# Minibinder replacements against large ribosomal subunit protein uL16c

The target is large ribosomal subunit protein uL16c.

Target sequence: MLSPKKTRFRRQHRGRMKGLSSRGNQICFGKYGLQALEPAWITSRQIEAGRRAMTRNARRGGKIWVRIFPDKPVTIRPAETRMGSGKGSPEFWVSVVKPGRILYEMDGVTKNVAKRAIGIAASKMPIRTQFIFSEIK

Starting binder sequence: GLEKKIDAKSGNPYELIALFMEILEEYEEKGESPKLKRLLIKALNILMKAFPNERDDFQKVADMVKQGAPVTEIQDAYVDVVIKLMQ

Structure prediction before any mutation:
């Protein structure tokens, strides 16, 4: 009769599960950022529109971080029965954003260039937003 | 269509801010369509009511649309107003 091995060191603590990310409401990567002031579902299309606007306006040396990801599927079913099984496919994806959330960050440009690029990105967002910056030197 | 979207967003001014940029992009793609010009002006009139402190700024954008200014100039003036709204 074989006895099982009892000395297995398989129990590991995941004590370092927190990355270097902030709580989502503070600039972490760049010097400039766009901050949400209202709650919203921001669609993947809106996120991409903002990213492209910032990229076009910072293409000579600017670096951009997108701080939100559209990880929530949204399904839309018309009121008329769709004769289906009752489960619809996602129509689009959104990021759930709370007030204070940093949407984008930017660096490698002057403050005036950043404010312009971030202003165009803000014009793509369906909520009130704020330009913020950090005095990181 | 787009007019229905403008009406639906009339109580949501920041949603209308985003929609205006979508309409402006279509206006540029399709040339100076009279229908799209009218929709741009309609959206700006609603925005002027929603943001009375920026009424003159939005009116300047509306005047540029009426005069047929280049889309890049319209966009620049509009973004300047949005930057004011960001604080």
């Amino acid at each position: 009769m074989l006895s099982p091995k009892k000395t297995r060191f398989r129990r590991q603590h995941r004590g370092r599960m927190k990355g270097l990310s902030s709580r989502g409401n503070q600039i972490c990567f760049g010097k400039y950022g766009l901050q949400a002031l209202e709650p919203a579902w921001i669609t993947s299309r809106q996120i991409e529109a903002g990213r492209r606007a910032m990229t076009r306006n910072a293409r000579r040396g600017g670096k951009i971080w997108v701080r939100i990801f559209p990880d929530k599927p949204v399904t839309i079913r018309p009121a008329e029965t769709r004769m289906g099984s009752g489960k619809g496919s996602p129509e689009f994806w959104v990021s759930v954003v709370k007030p204070g959330r940093i949407l984008y960050e930017m660096d490698g440009v002057t403050k005036n260039v950043a404010k312009r690029a971030i202003g165009i990105a803000a014009s793509k967002m369906p909520i009130r937003t704020q330009f913020i910056f950090s005095e990181i030197k | 269509g787009l007019e229905k979207k403008i009406d639906a967003k009339s109580g949501n001014p920041y949603e209308l801010i985003a929609l205006f940029m979508e309409i402006l992009e279509e206006y540029e793609e399709k040339g100076e369509s009279p229908k799209l010009k009218r929709l741009l002006i309609k959206a700006l009139n609603i925005l002027m009511k929603a943001f009375p402190n920026e009424r003159d700024d939005f009116q300047k954008v509306a005047d540029m649309v009426k005069q047929g200014a280049p889309v890049t100039e319209i966009q620049d003036a509009y973004v300047d107003v949005v930057i004011k709204l960001m604080q």

All structures and binding outcomes here are computed predictions, not measurements.

## Alanine 18 to serine

Problem: Could replacing the binder's alanine 18 with serine tighten its hold on the target?

Solution: No, a far looser hold is predicted. Ala18, in the binder's second helix, rests against target Lys124, whereas the mutant cannot be placed reliably. The contacts do not explain why one hydroxyl costs so much.

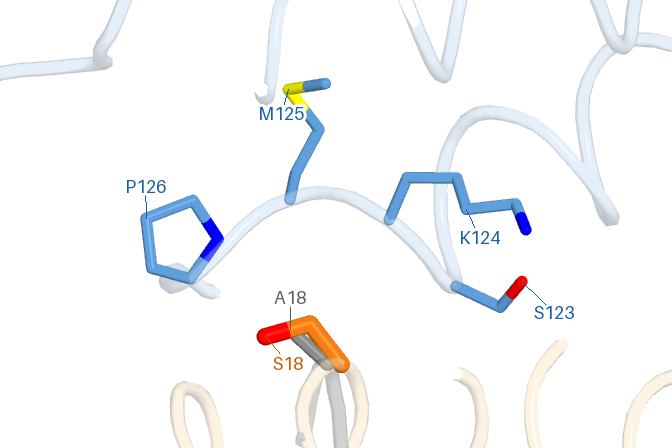
Alanine 18 to serine, overlaid on the baseline pose near target Lys124, with the old side chain gray, the new orange and target residues blue. Each close-up shows one of several predicted models, with close polar atoms joined by dashes; the text goes by what most predictions agree on, which may be fewer bonds.

## Glutamate 15 to proline, isoleucine 83 to tyrosine

Problem: What's the verdict on Pro15 together with Tyr83?

Solution: Unfavourable, with much weaker predicted binding and no dependable pose. Glu15 touches target Pro126, while Ile83, in the binder's fifth helix, meets target Lys115 and Gly119. Proline may strain its helix, or tyrosine may crowd the interface.

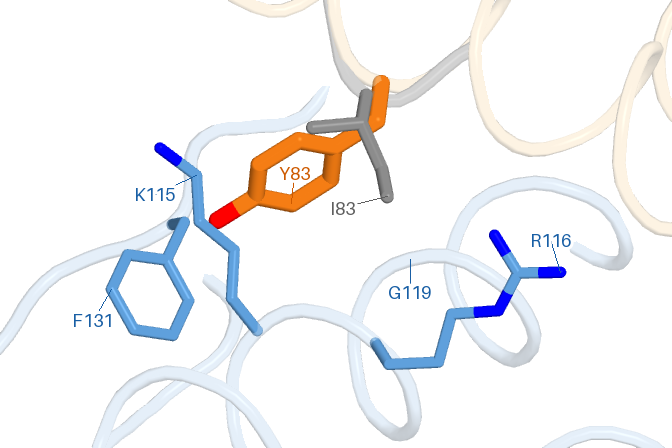
Isoleucine 83 to tyrosine, overlaid on the baseline pose near target Lys115 and Gly119.

## Tyrosine 14 to glutamate

Problem: Does tyrosine 14 to glutamate do anything to binding at all?

Solution: Yes, it greatly weakens predicted binding, leaving the pose uncertain. Tyr14, in the second helix, lies against the target's loop residues Ile127 and Arg128. Glutamate could pair with arginine, but probably cannot replace the ring's broad surface.

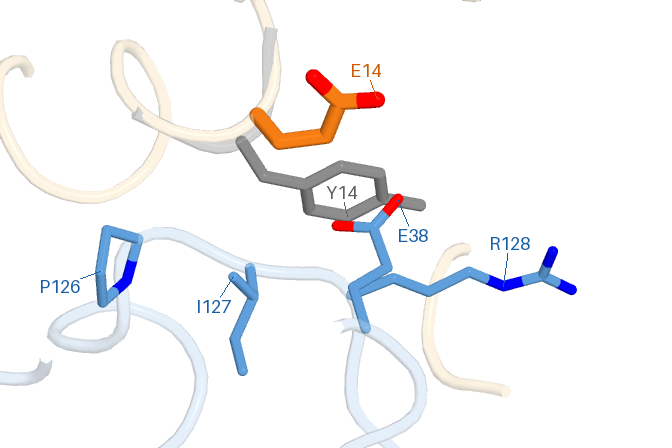
Tyrosine 14 to glutamate, overlaid on the baseline pose near target Ile127 and Arg128.

## Tyrosine 14 to phenylalanine, aspartate 76 to lysine

Problem: Is this binder improved by Phe14 with Lys76?

Solution: It appears not; predicted binding worsens sharply and no clear pose emerges. Phenylalanine keeps the ring but drops the hydroxyl. Lysine puts a positive charge where Asp76 forms a salt bridge with target Arg116. Repulsion is plausible, though neither replacement is tested alone.

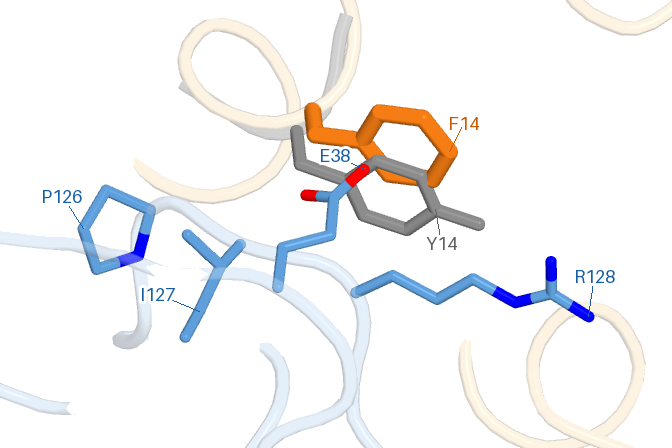
Tyrosine 14 to phenylalanine, overlaid on the baseline pose near target Ile127 and Arg128.

## Valine 79 to aspartate

Problem: Up, down, or flat: binding after valine 79 to aspartate?

Solution: Far down in the prediction, with docking unresolved. Val79, in the fifth helix, nestles against target Arg116, Gly119 and Ile120. Burying a carboxylate against this helical surface is probably costly, even with arginine nearby.

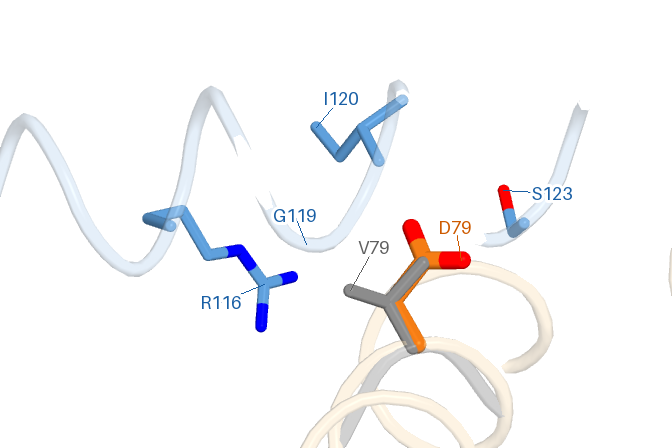
Valine 79 to aspartate, overlaid on the baseline pose near target Arg116, Gly119 and Ile120.

## Tyrosine 14 to proline, aspartate 80 to asparagine

Problem: Is the mutant with Pro14 and Asn80 better, worse, or a tie?

Solution: Much worse in predicted binding, and without a trustworthy pose. Proline removes the ring that meets target Ile127 and Arg128. Asparagine removes the charge behind Asp80's salt bridge to target Arg116. Either loss could matter.

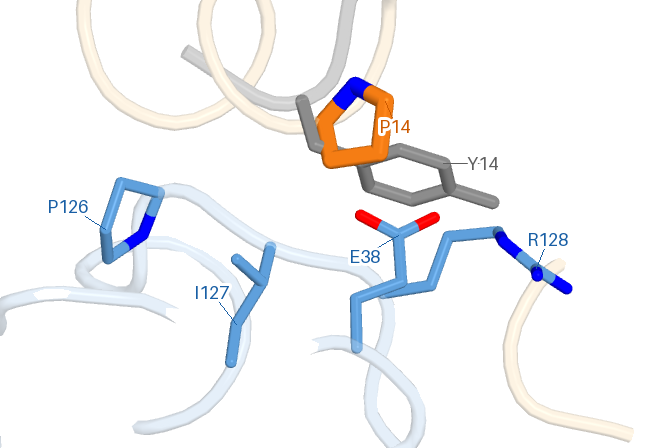
Tyrosine 14 to proline, near target Ile127 and Arg128.

## Glutamate 15 to arginine

Problem: Could glutamate 15 to arginine give the binder a tighter hold?

Solution: No, the predicted hold is far looser and the placement doubtful. Glu15 sits beside target Pro126, and a long positive side chain may be unwelcome on a surface so rich in arginine and lysine.

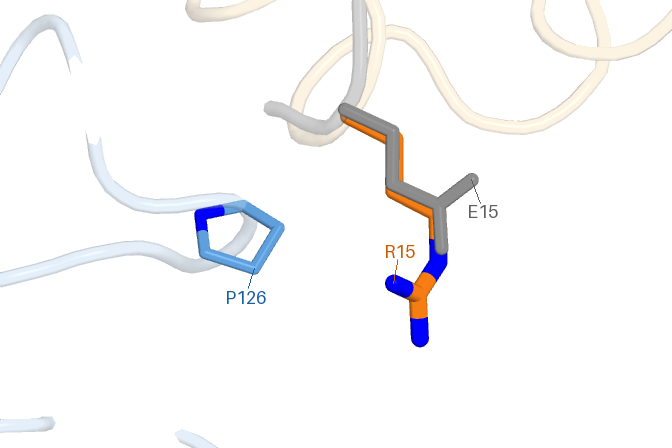
Glutamate 15 to arginine, overlaid on the baseline pose near target Pro126.

## Tyrosine 78 to methionine

Problem: What's the verdict on tyrosine 78 to methionine?

Solution: Favourable: predicted binding improves, and this mutant becomes the baseline. Neither side chain at this fifth-helix position keeps steady contact with the target, so contacts do not explain the gain. Flexible methionine might settle better within the binder itself.

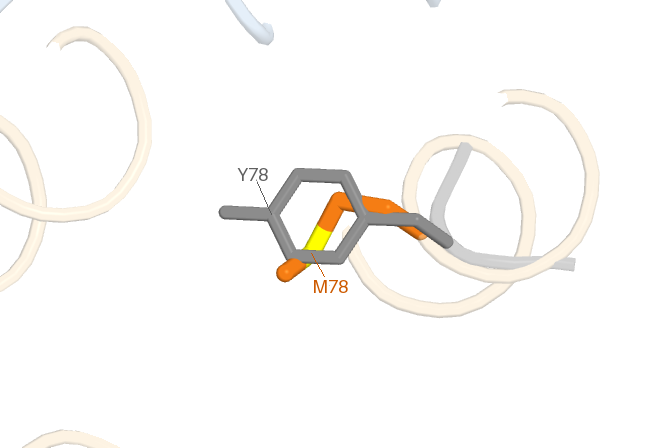
Tyrosine 78 to methionine, with no target residue close enough to draw.

## Glutamate 15 to alanine, glutamine 75 to glutamate

Problem: Does combining Ala15 with Glu75 do anything to binding?

Solution: Yes, it greatly strengthens predicted binding, and both replacements join Met78 in the baseline. Alanine keeps the contact with target Pro126. Position 75 has no lasting target contact before or after, and binder Glu25 loses a salt bridge to target Lys124. Small, helix-favouring alanine may fit better, or Glu75 may attract the positive target from a distance; neither can be credited alone.

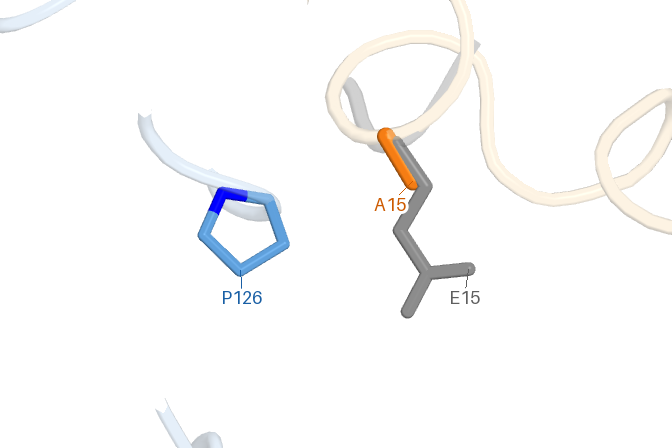
Glutamate 15 to alanine, beside target Pro126.

## Glutamate 25 to alanine, valine 82 to isoleucine

Problem: Is the binder improved by Ala25 with Ile82?

Solution: It appears not; predicted binding is far worse. Alanine gives up Glu25's salt bridge to target Arg52. Val82 touches target Ala122 and Ser123, while the larger isoleucine keeps only Ser123. Both losses may contribute.

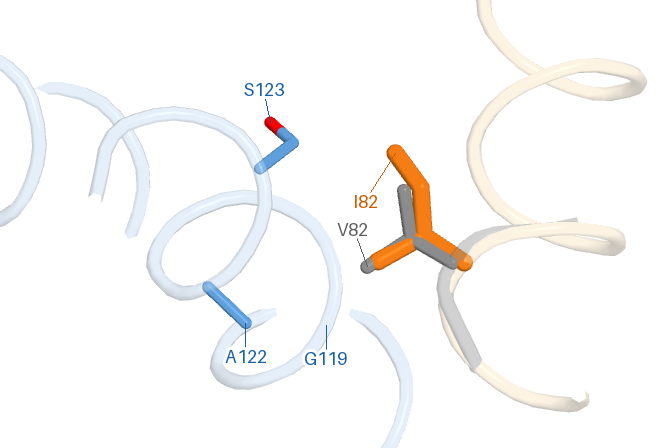
Valine 82 to isoleucine, near target Ala122 and Ser123.

## Alanine 18 to serine on the current baseline

Problem: Up, down, or flat: binding after alanine 18 to serine now?

Solution: About flat, as predicted, so the baseline keeps alanine. Serine retains the contact with target Lys124 and adds a hydrogen bond to its backbone, perhaps only repaying the cost of shedding water. The same replacement badly hurts the starting design, so its effect appears to depend on the surrounding sequence.

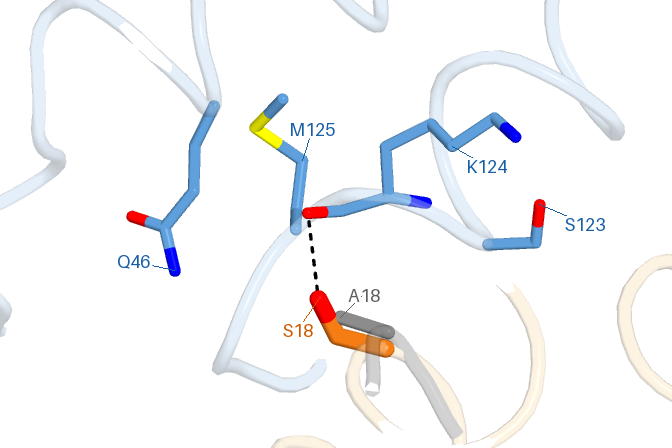
Alanine 18 to serine, near target Ser123, Lys124 and Met125.

## Tyrosine 14 to aspartate, valine 79 to aspartate

Problem: Tag the mutant with Asp14 and Asp79: better, worse, or tie?

Solution: Far worse in predicted binding, with no settled pose. Tyr14 covers target Ile127 and Arg128, and Val79 meets target Arg116 and Ile120. Both become small and charged, suggesting that negative charge cannot substitute for close nonpolar contact.

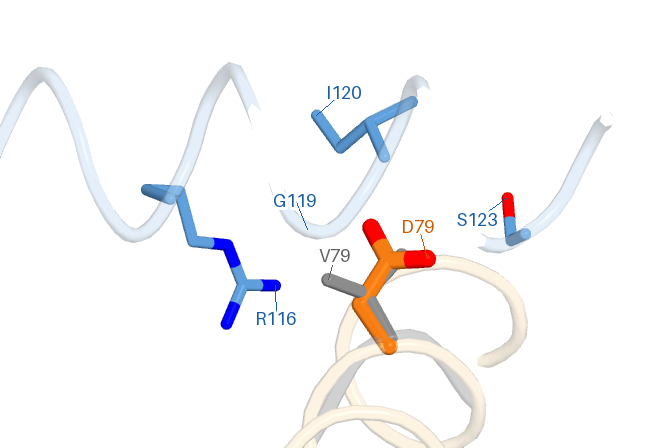
Valine 79 to aspartate, overlaid on the baseline pose near target Arg116 and Ile120.

## Asparagine 12 to isoleucine, aspartate 80 to isoleucine

Problem: Could isoleucines at positions 12 and 80 tighten the hold?

Solution: No, a much looser hold is expected, and the pose is unreliable. Asn12, in a binder loop, only grazes target Pro126, whereas Asp80 pairs with target Arg116. The lost charge pair is a likely cause, but the loop replacement could also matter.

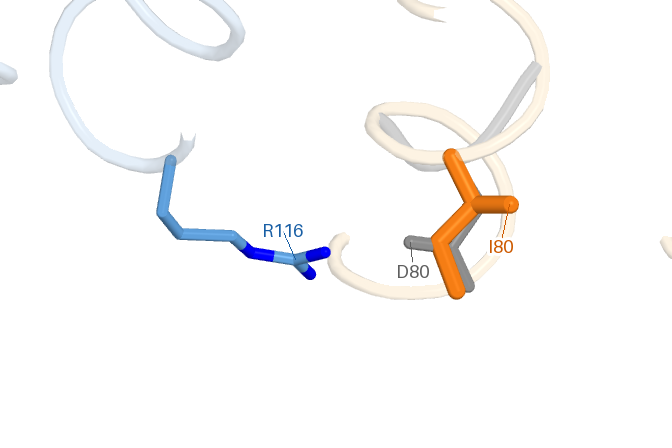
Aspartate 80 to isoleucine, overlaid on the baseline pose near target Arg116.

## Glutamate 22 to glutamine, glutamate 25 to arginine

Problem: What's the verdict on Gln22 with Arg25?

Solution: Unfavourable, with far weaker predicted binding and uncertain docking. In the baseline, Glu22 just brushes target Arg45 and Glu25 bridges to target Arg52. Neutralising one and reversing the other probably turns attraction into repulsion.

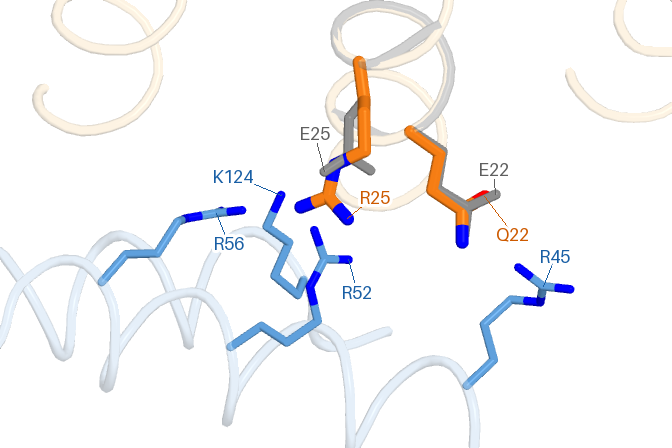
Glutamate 22 to glutamine and glutamate 25 to arginine, overlaid on the baseline pose near target Arg45 and Arg52.

## Glutamate 25 to phenylalanine

Problem: Does glutamate 25 to phenylalanine affect binding at all?

Solution: Yes, it weakens predicted binding. The salt bridge to target Arg52 disappears, and the ring finds no stable partner on the target. Binder Glu22 gains a salt bridge with target Arg45, apparently too little to compensate.

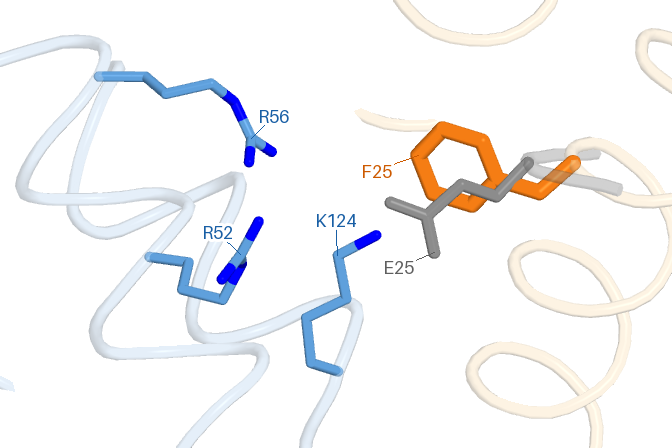
Glutamate 25 to phenylalanine, near target Arg52, Arg56 and Lys124.

## Valine 79 to leucine

Problem: Is the binder improved by valine 79 to leucine?

Solution: It appears not; predicted binding falls steeply and the pose becomes doubtful. Leucine is hydrophobic too, but longer and differently branched. With aspartate also faring poorly, the space against target Arg116 and Ile120 seems to need valine's shape as well as its chemistry.

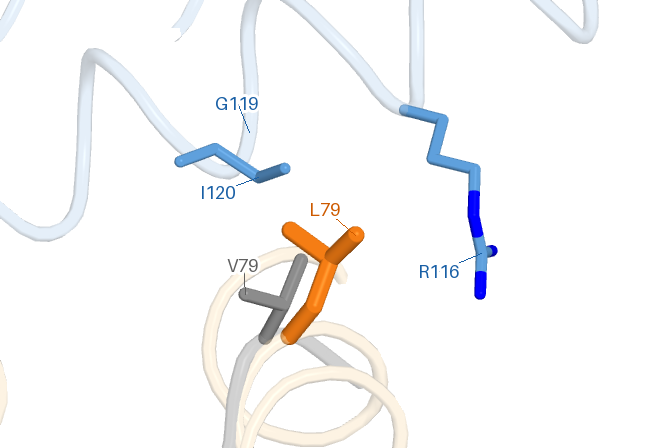
Valine 79 to leucine, near target Arg116, Gly119 and Ile120.

## Alanine 15 to arginine

Problem: Up, down, or flat: binding after alanine 15 to arginine?

Solution: Far down in the prediction. Arginine touches target Pro126 as alanine does, so no lost contact explains the drop. Its bulk or positive charge may be responsible, consistent with its effect on the starting design.

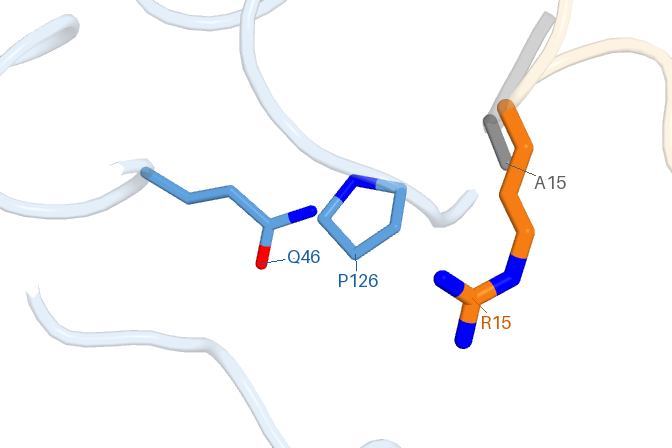
Alanine 15 to arginine, near target Gln46 and Pro126.

## Valine 79 to aspartate, isoleucine 83 to glutamate

Problem: Does Asp79 with Glu83 rate better, worse, or a tie?

Solution: Much worse in predicted binding, with no credible placement. Val79 and Ile83, one helical turn apart, together cover target Arg116, Gly119 and Ile120. Two acids probably spoil this nonpolar patch, although Asp79 alone already harms the starting design.

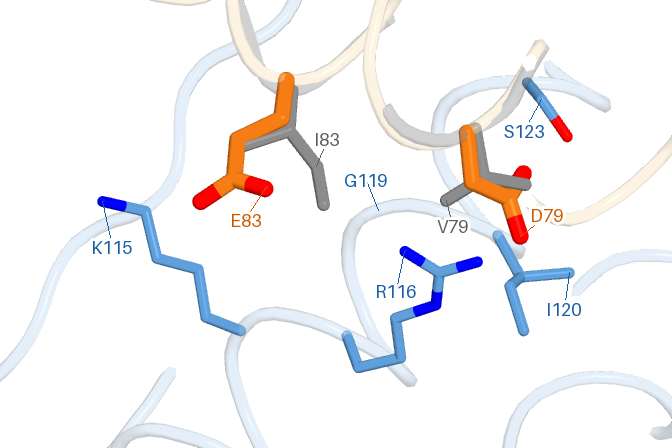
Valine 79 to aspartate and isoleucine 83 to glutamate, overlaid on the baseline pose near target Arg116, Gly119 and Ile120.

## Isoleucine 83 to phenylalanine

Problem: Could isoleucine 83 to phenylalanine give a tighter hold?

Solution: No, the predicted hold is far looser and the pose unclear. Ile83 fits against target Arg116 and Gly119. Glycine lets a neighbouring helix approach closely, perhaps leaving no room for a ring, which would also fit the earlier tyrosine mutant.

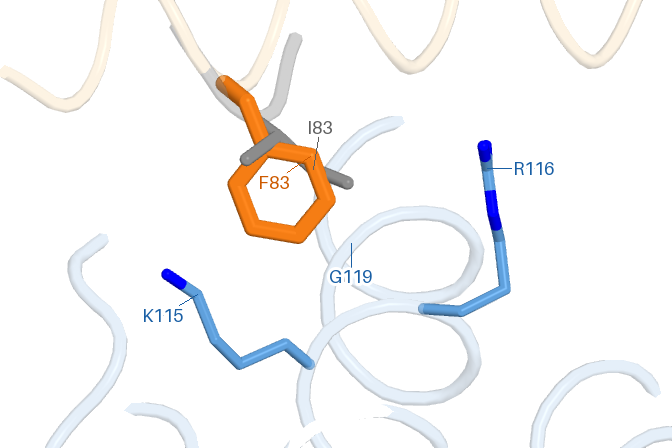
Isoleucine 83 to phenylalanine, near target Lys115, Arg116 and Gly119.

## The final design and what the target wants

The best design carries glutamate 15 to alanine, glutamine 75 to glutamate and tyrosine 78 to methionine. It is predicted to bind far better than the start, with a confidently modelled interface.

Final binder sequence: GLEKKIDAKSGNPYALIALFMEILEEYEEKGESPKLKRLLIKALNILMKAFPNERDDFQKVADMVKQGAPVTEIEDAMVDVVIKLMQ

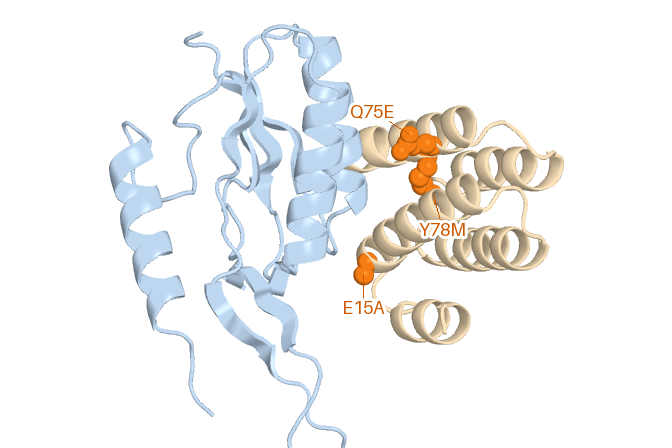
The final complex, with the target pale blue, the binder pale orange and side chains that differ from the start as orange spheres.

The predictions favour two closely fitted binder helices. On the second helix, they favour tyrosine at 14 against target Ile127 and Arg128, and small residues at 15 and 18 against target Pro126 and Lys124. On the fifth, they favour compact, branched, nonpolar side chains at 79 and 83 against target Arg116, Gly119 and Ile120. Binder Ile17, Met21, Val82 and Met86 extend this surface over target Ala122, Ser123, Gln130 and Phe131, although their individual contributions are untested.

Acids are favoured where they can pair with target arginines: Glu25 with Arg52, and Asp76 and Asp80 with Arg116, though the aspartates are only replaced alongside other changes. Positions without steady target contact also deserve attention, as binder Met78 shows. The predictions argue against arginine at 15, losing the acid at 25, acids at 14 or 79, and extra bulk at 79 or 83.